Client: The target is the DUF1330 domain-containing protein from Noviherbaspirillum pedocola: MPNAYVVGKISVKDERKWVEYRNQVPATIAPWGGEVVFRGKKASDFAKENPYTDIVVIRFPSIEAAKAWEASPAYQSIIPLRQEAAEVMLTAYQA

The starting nanobody, numbered sequentially, is: QVQLVESGGGLVQAGGSLRLSCAASGRNFIVKQSGWFRQAPGKERDIVAAIEMNAPTTYYADSVKGRFTISRDNAKNTVYLQMNSLKPEDTAVYYCNALSWDIRLKRFELSWGQGTQVTVSS

This is the structural model for those sequences.
């Protein structure tokens, strides 16, 4: 079963709430075998403009695990905080 | 603070069965999700199975589908892993974990057990 990668593209609206949200995410992904493998800030746009300033990449052992995480009551419970904190495009990719 | 205790490991011949248990204890918590991971010597800790305590969702790694079954007993805050048709490749230390809601602190907490050895001989 190939790994899945959830990519979050982020434009922060409220930095304090973003830190609060971000600090809770690792506890919600670990039960499904998830691990944050990259965080970064945009340095340059090489082709077309990307309106998001930040990126996170979370690796899961499968697309099924990533979907189970996204649907989990624990993660769903912090989505309101995420929405107040940032504009987020959250997309799963299968390797 | 949540404490997790695994039990049920041991030595078994290939094709045999074992049942692991993971009991959660402590104060001021609600277990939301629990699961089993395993670590073989020289390898990373990998997910085996997971279960939501208050929803129907389960998850299984491909390598154990059809052979292992995770189940729960919410009254005992206990999760079980029934391991059938065991293979030498299943040899590992098996760890349970639990994601709990701390009622007092109002935050999620991830806890791990100490591990239980499962050895499957040829």
């Amino acid at each position: 079963m190939p790994n899945a990668y959830v990519v979050g593209k982020i434009s922060v609206k409220d930095e304090r709430k973003w830190v609060e949200y971000r600090n809770q995410v690792p506890a919600t992904i670990a039960p499904w075998g998830g691990e944050v493998v990259f965080r970064g800030k945009k340095a340059s746009d090489f082709a077309k403009e990307n309106p998001y300033t930040d990126i996170v990449v979370i690796r899961f052992p499968s697309i099924e695990a990533a979907k189970a995480w996204e649907a989990s009551p624990a993660y769903q419970s912090i989505i309101p905080l995420r929405q107040e904190a940032a504009e987020v495009m959250l997309t799963a990719y299968q390797a | 603070q949540v404490q997790l205790v695994e039990s049920g490991g041991g030595l078994v011949q290939a094709g045999g069965s074992l049942r692991l248990s993971c009991a959660a204890s402590g104060r001021n918590f609600i277990v939301k999700q629990s699961g089993w991971f395993r670590q073989a010597p020289g390898k990373e800790r990998d997910i085996v199975a997971a279960i939501e305590m208050n929803a129907p969702t389960t998850y299984y790694a491909d390598s154990v589908k059809g052979r292992f079954t995770i189940s729960r007993d919410n009254a005992k805050n206990t999760v079980y892993l029934q391991m059938n048709s065991l293979k030498p490749e299943d040899t590992a230390v098996y760890y349970c974990n639990a994601l709990s809601w701390d009622i007092r602190l109002k935050r999620f907490e991830l806890s791990w057990g100490q591990g239980t050895q499962v050895t499957v001989s040829s």

Consultant: All structures and binding outcomes here are computed predictions, not lab measurements.

Client: Do the binder swaps E to M at position 52 and F to M at position 108 loosen its hold?

Consultant: Yes, the predicted hold is far weaker. Originally, E52 in CDR2 rests against the target's W32, and F108 in CDR3 against its A74. With both methionines, no reliable binding arrangement emerges, and neither swap can be singled out.

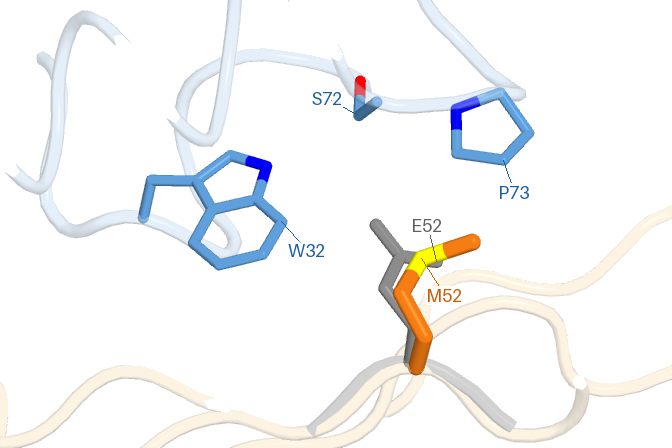
E to M at position 52, overlaid on the earlier pose near W32, S72 and P73, with the old side chain gray, the new orange and target residues blue. Here and below, any dashes link polar atoms that lie close in one sampled model; the text follows the consensus of the predictions, so the two can differ.

Client: Say whether Y to M at position 59 with L to K at position 99 hurts or helps.

Consultant: It hurts predicted binding badly, leaving the pose uncertain. Y59 in CDR2 lies against the target's W32, E64 and A65 and hydrogen-bonds to its S62. L99 in CDR3 covers the target's A27 and P31, a nonpolar patch that may not suit a charged lysine.

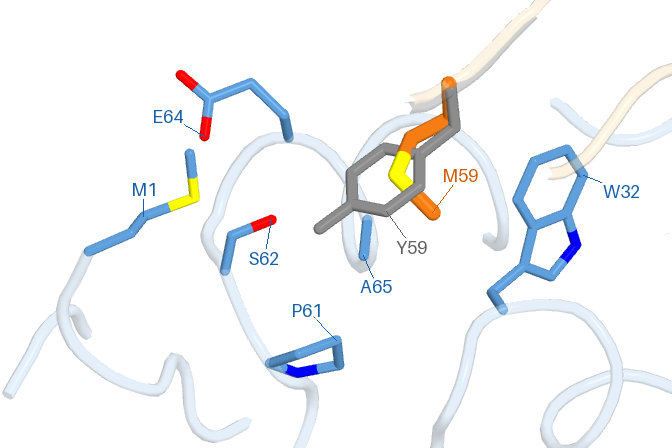
Y to M at position 59, overlaid on the earlier pose near target W32, S62, E64 and A65.

Client: Does T to I at position 57 hurt binding?

Consultant: Yes, in the prediction. This CDR2 threonine only grazes the target's W32, and isoleucine finds no consistent contact. So small a change in contacts doesn't explain the drop.

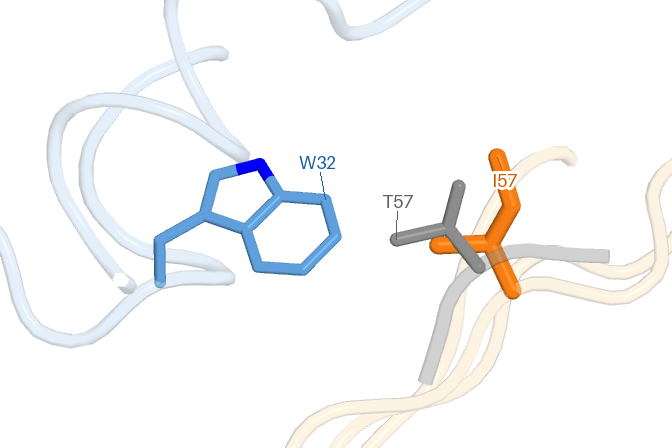
T to I at position 57, beside target W32.

Client: With E to D at position 52, is the binder stronger or weaker?

Consultant: Stronger, as modelled, so this becomes the best design so far. Aspartate keeps the contact with the target's W32 and adds P73. The binder's Q33 gains hydrogen bonds to the target's W32, S72 and T28 backbone, though L99 leaves P31. The same charge on a shorter side chain may let the surfaces settle together.

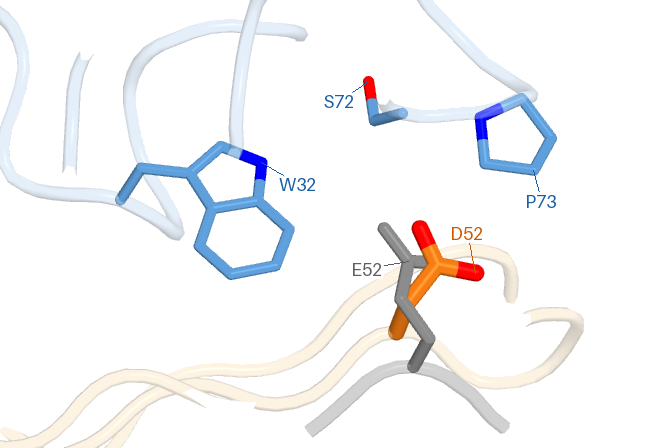
E to D at position 52, with target W32, S72 and P73.

Client: Is G to R at position 35 with F to Y at position 108 expected to increase affinity?

Consultant: No, a large decrease is expected, with no dependable pose. G35 in CDR1 skims the target's P31, while F108 now meets its T28, A74 and I78. Arginine may not fit where glycine sits, but this variant cannot separate the swaps.

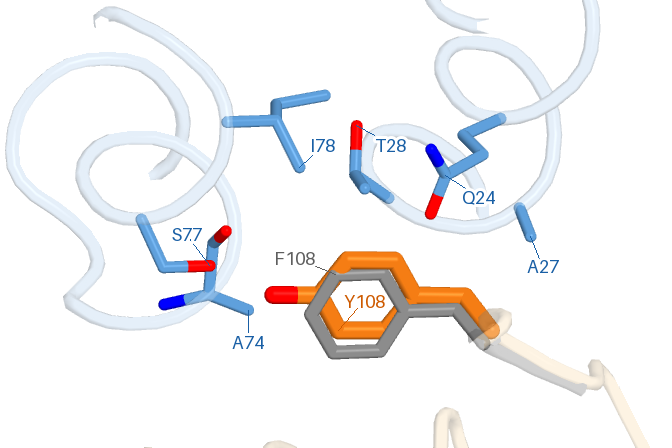
F to Y at position 108, overlaid on the earlier pose near target T28, A74 and I78.

Client: Is Y to V at position 59 with L to I at position 99 likely to be harmful?

Consultant: Yes, harm is predicted. Valine retains the target's W32 and A65 but loses P61, E64 and the S62 hydrogen bond. Isoleucine keeps A27 and trades T28 for P31. The binder's K65 also loses its salt bridge to E64, and L110 leaves A27 and P31. Either swap could be responsible.

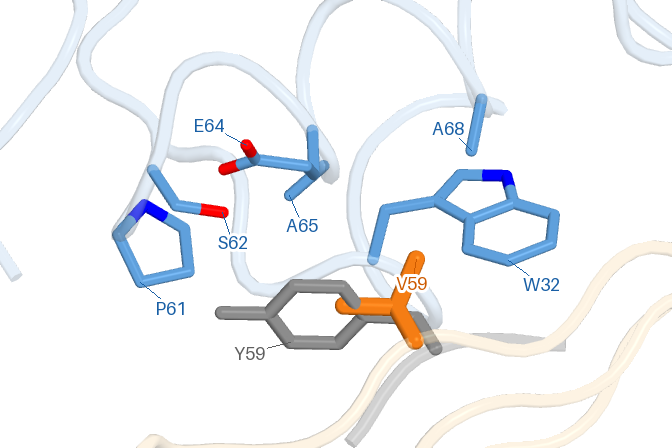
Y to V at position 59, with target W32, P61, S62, E64 and A65.

Client: Does N to R at position 97 reduce the binder's hold?

Consultant: Yes, the computed hold falls sharply. N97 in CDR3 hardly reaches the target's A30 and P31. Arginine presses on A30 and hydrogen-bonds to its backbone, but the binder's Q33 gives up its bonds to T28, W32 and S72 for the P31 backbone. The long side chain seems to make its contact by disturbing others.

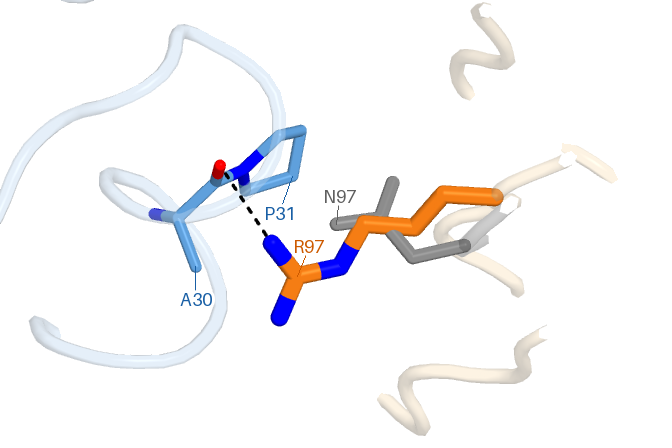
N to R at position 97, with target A30 and P31.

Client: Say whether Q to A at position 33 with T to I at position 57 hurts or helps.

Consultant: It helps predicted binding, and both swaps join D52 in the best design so far. Alanine in CDR1 sheds glutamine's hydrogen bonds and touches only the target's P31. T57 by now meets the target's W32 and A68, and isoleucine extends that to A71. Nonpolar packing may outweigh the lost bonds, but neither swap earns the credit alone. Isoleucine fared worse in the starting design, so its surroundings appear to matter.

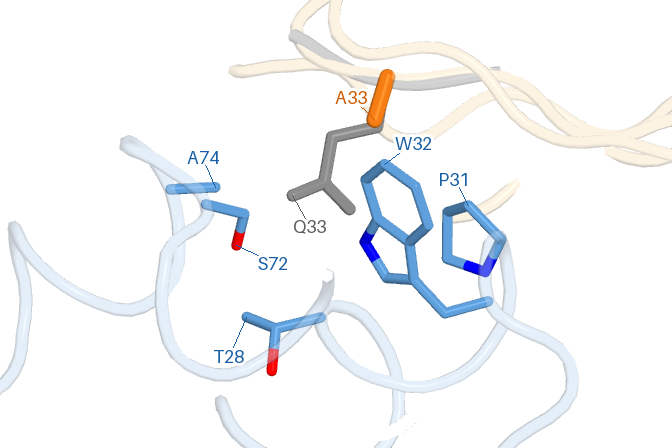
Q to A at position 33, with target T28, P31, W32 and S72.

Client: Does S to R at position 34 with Y to R at position 59 hurt binding?

Consultant: Yes, modelled binding weakens. Either side chain at 34, in CDR1, only brushes the target's P31. R59 keeps the target's W32 and E64, bonds to the E64 backbone and reaches A68, but loses P61, A65 and the S62 bond. Charge may suit this patch poorly, though the swaps aren't separated.

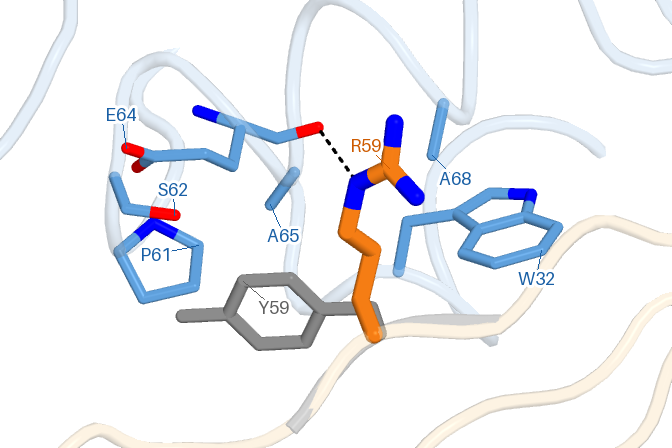
Y to R at position 59, with target W32, S62, E64 and A68.

Client: With only Y to M at position 59, is the binder stronger or weaker?

Consultant: Neither; the prediction is comparable, and tyrosine stays. Methionine holds the target's W32 and A65 while losing P61, E64 and the S62 bond, so those seem dispensable. That casts suspicion on K99 in the earlier pairing, although the background has since changed.

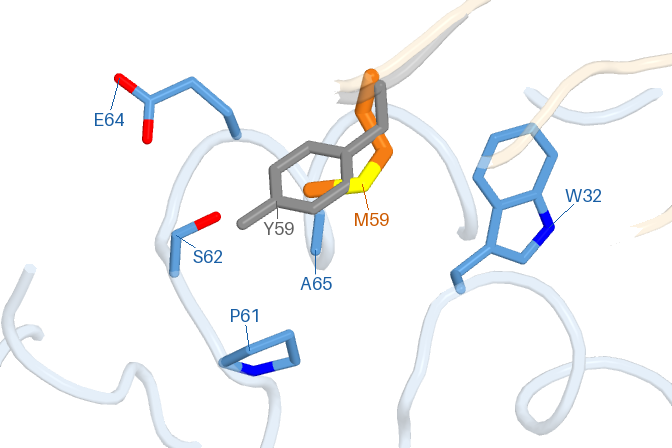
Y to M at position 59, with target W32, P61, S62, E64 and A65.

Client: Is D to Y at position 52 with I to Q at position 57 expected to increase affinity?

Consultant: No, a steep decrease is expected, and the pose becomes unreliable. D52 nestles against the target's W32 and P73, and I57 against its W32, A68 and A71. Added bulk at 52, added polarity at 57, or both could spoil that fit.

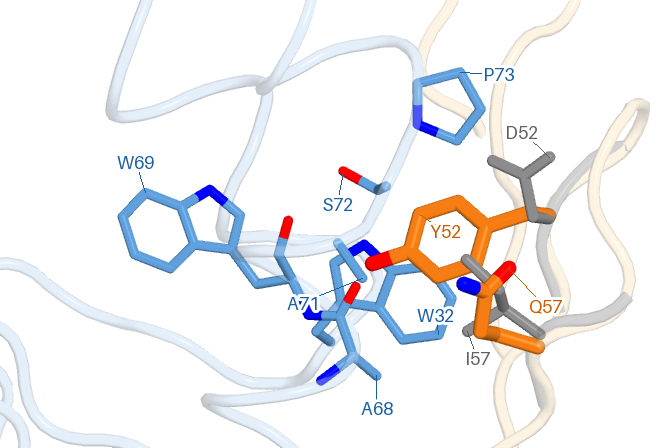
D to Y at position 52 and I to Q at position 57, overlaid on the earlier pose near target W32, A68, A71 and P73.

Client: Is D to W at position 52 likely to be harmful?

Consultant: Yes, it is predicted to be very harmful, with no convincing pose. This swap isolates the position. Together with aspartate's advantage over glutamate, it suggests limited room beside the target's W32 and P73, though losing the charge may also count.

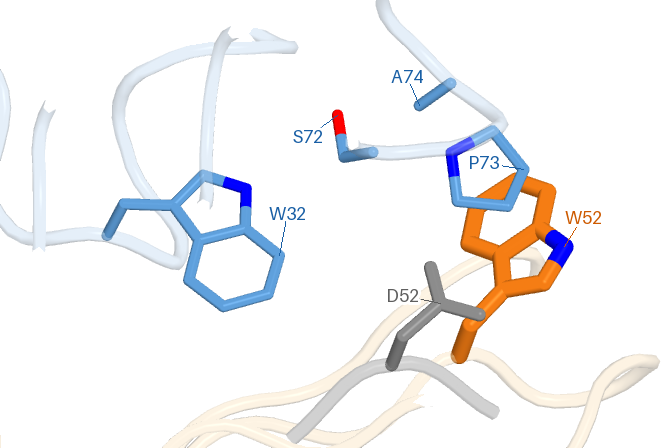
D to W at position 52, with target W32, S72, P73 and A74.

Client: Does S to V at position 34 loosen the hold?

Consultant: No, the predicted hold is essentially unaffected, and serine stays. Both side chains make only glancing contact with the target's P31, so valine's greasier surface has little to work with.

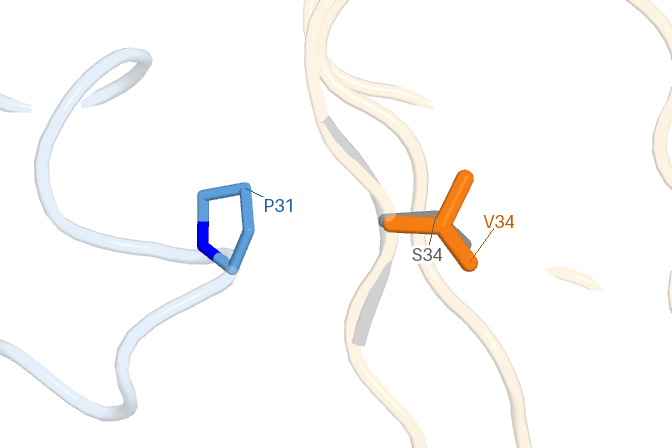
S to V at position 34, beside target P31.

Client: Say whether A to L at position 50 with I to M at position 51 hurts or helps.

Consultant: It greatly hurts computed binding. In CDR2, A50 sits against the target's W32, while either residue at 51 scarcely meets it. Leucine adds the target's P31, but the binder's A33 loses P31, D52 loses W32 and Y59 loses P61. Leucine may wedge the surfaces apart, though methionine could contribute.

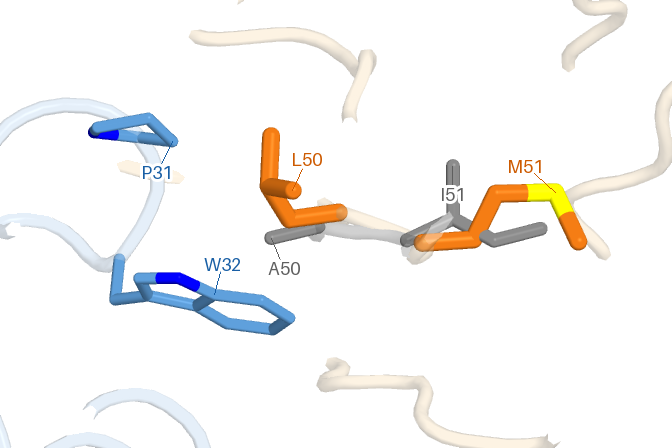
A to L at position 50 and I to M at position 51, with target P31 and W32.

Client: Does F to Y at position 108 alone hurt binding?

Consultant: No, predicted binding is about the same, so phenylalanine stays. The ring keeps the target's A74, trades Q24 and T28 for I78, and gains a hydrogen bond to S77, apparently an even exchange. This points to R35 in the earlier pairing, albeit in a different background.

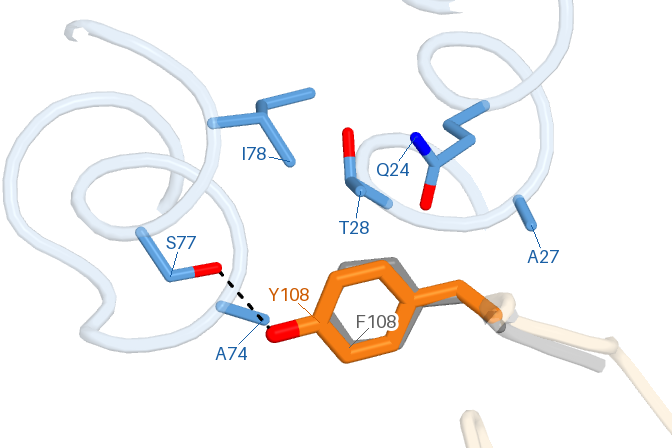
F to Y at position 108, with target Q24, T28, A74, S77 and I78.

Client: With Y to F at position 59 and L to F at position 99, is the binder stronger or weaker?

Consultant: Much weaker, as modelled. F59 keeps tyrosine's packing but lacks the bond to the target's S62, a loss tolerated with methionine. F99 keeps the target's A27, T28 and P31 and reaches A74, while the binder's F108 loses T28 and A74. Crowding between the CDR3 rings is a plausible, unproven cause.

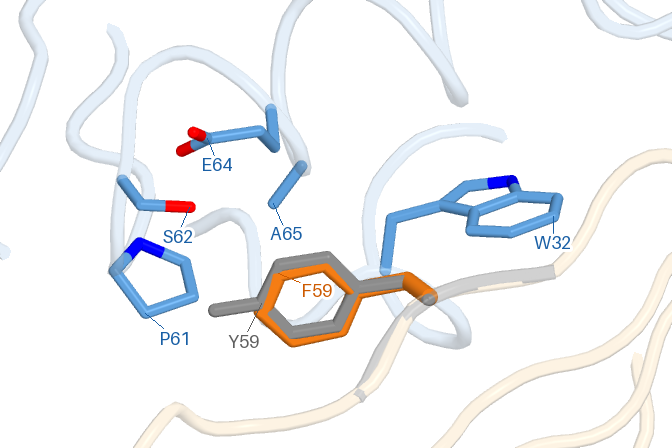
Y to F at position 59, with target W32, P61, S62, E64 and A65.

Client: Which design comes out best overall?

Consultant: The one carrying A33, D52 and I57. It is predicted to bind far better than the start, with a confidently modelled interface: QVQLVESGGGLVQAGGSLRLSCAASGRNFIVKASGWFRQAPGKERDIVAAIDMNAPITYYADSVKGRFTISRDNAKNTVYLQMNSLKPEDTAVYYCNALSWDIRLKRFELSWGQGTQVTVSS

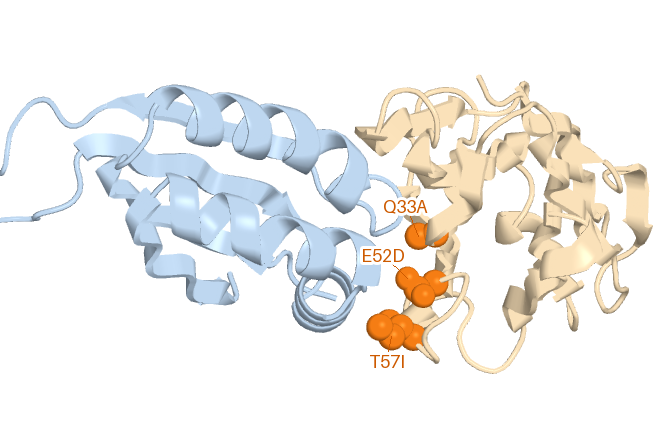
The final complex, with the target pale blue, the binder pale orange and the changed side chains as orange spheres.

Client: What does this target want from a binder?

Consultant: The predictions favor close, largely nonpolar packing around the target's P31 and W32. The binder's A33 and framework F37 meet P31, while framework I47, A50, D52, I57 and Y59 surround W32. In CDR3, L99, F108 and L110 cover neighboring helical surface, including the target's A27, T28 and A74.

They favor a short, acidic side chain at 52, and alanine at 33 paired with isoleucine at 57 alongside it. Position 59 accepts tyrosine or methionine, 108 phenylalanine or tyrosine, and 34 serine or valine. They argue against tryptophan at 52 and arginine at 97. Less certainly, since the evidence comes from paired swaps, they favor keeping 35 and 50 small and retaining leucine at 99 over lysine or a bulky ring. Extra contacts tend not to pay when they displace those of neighbors.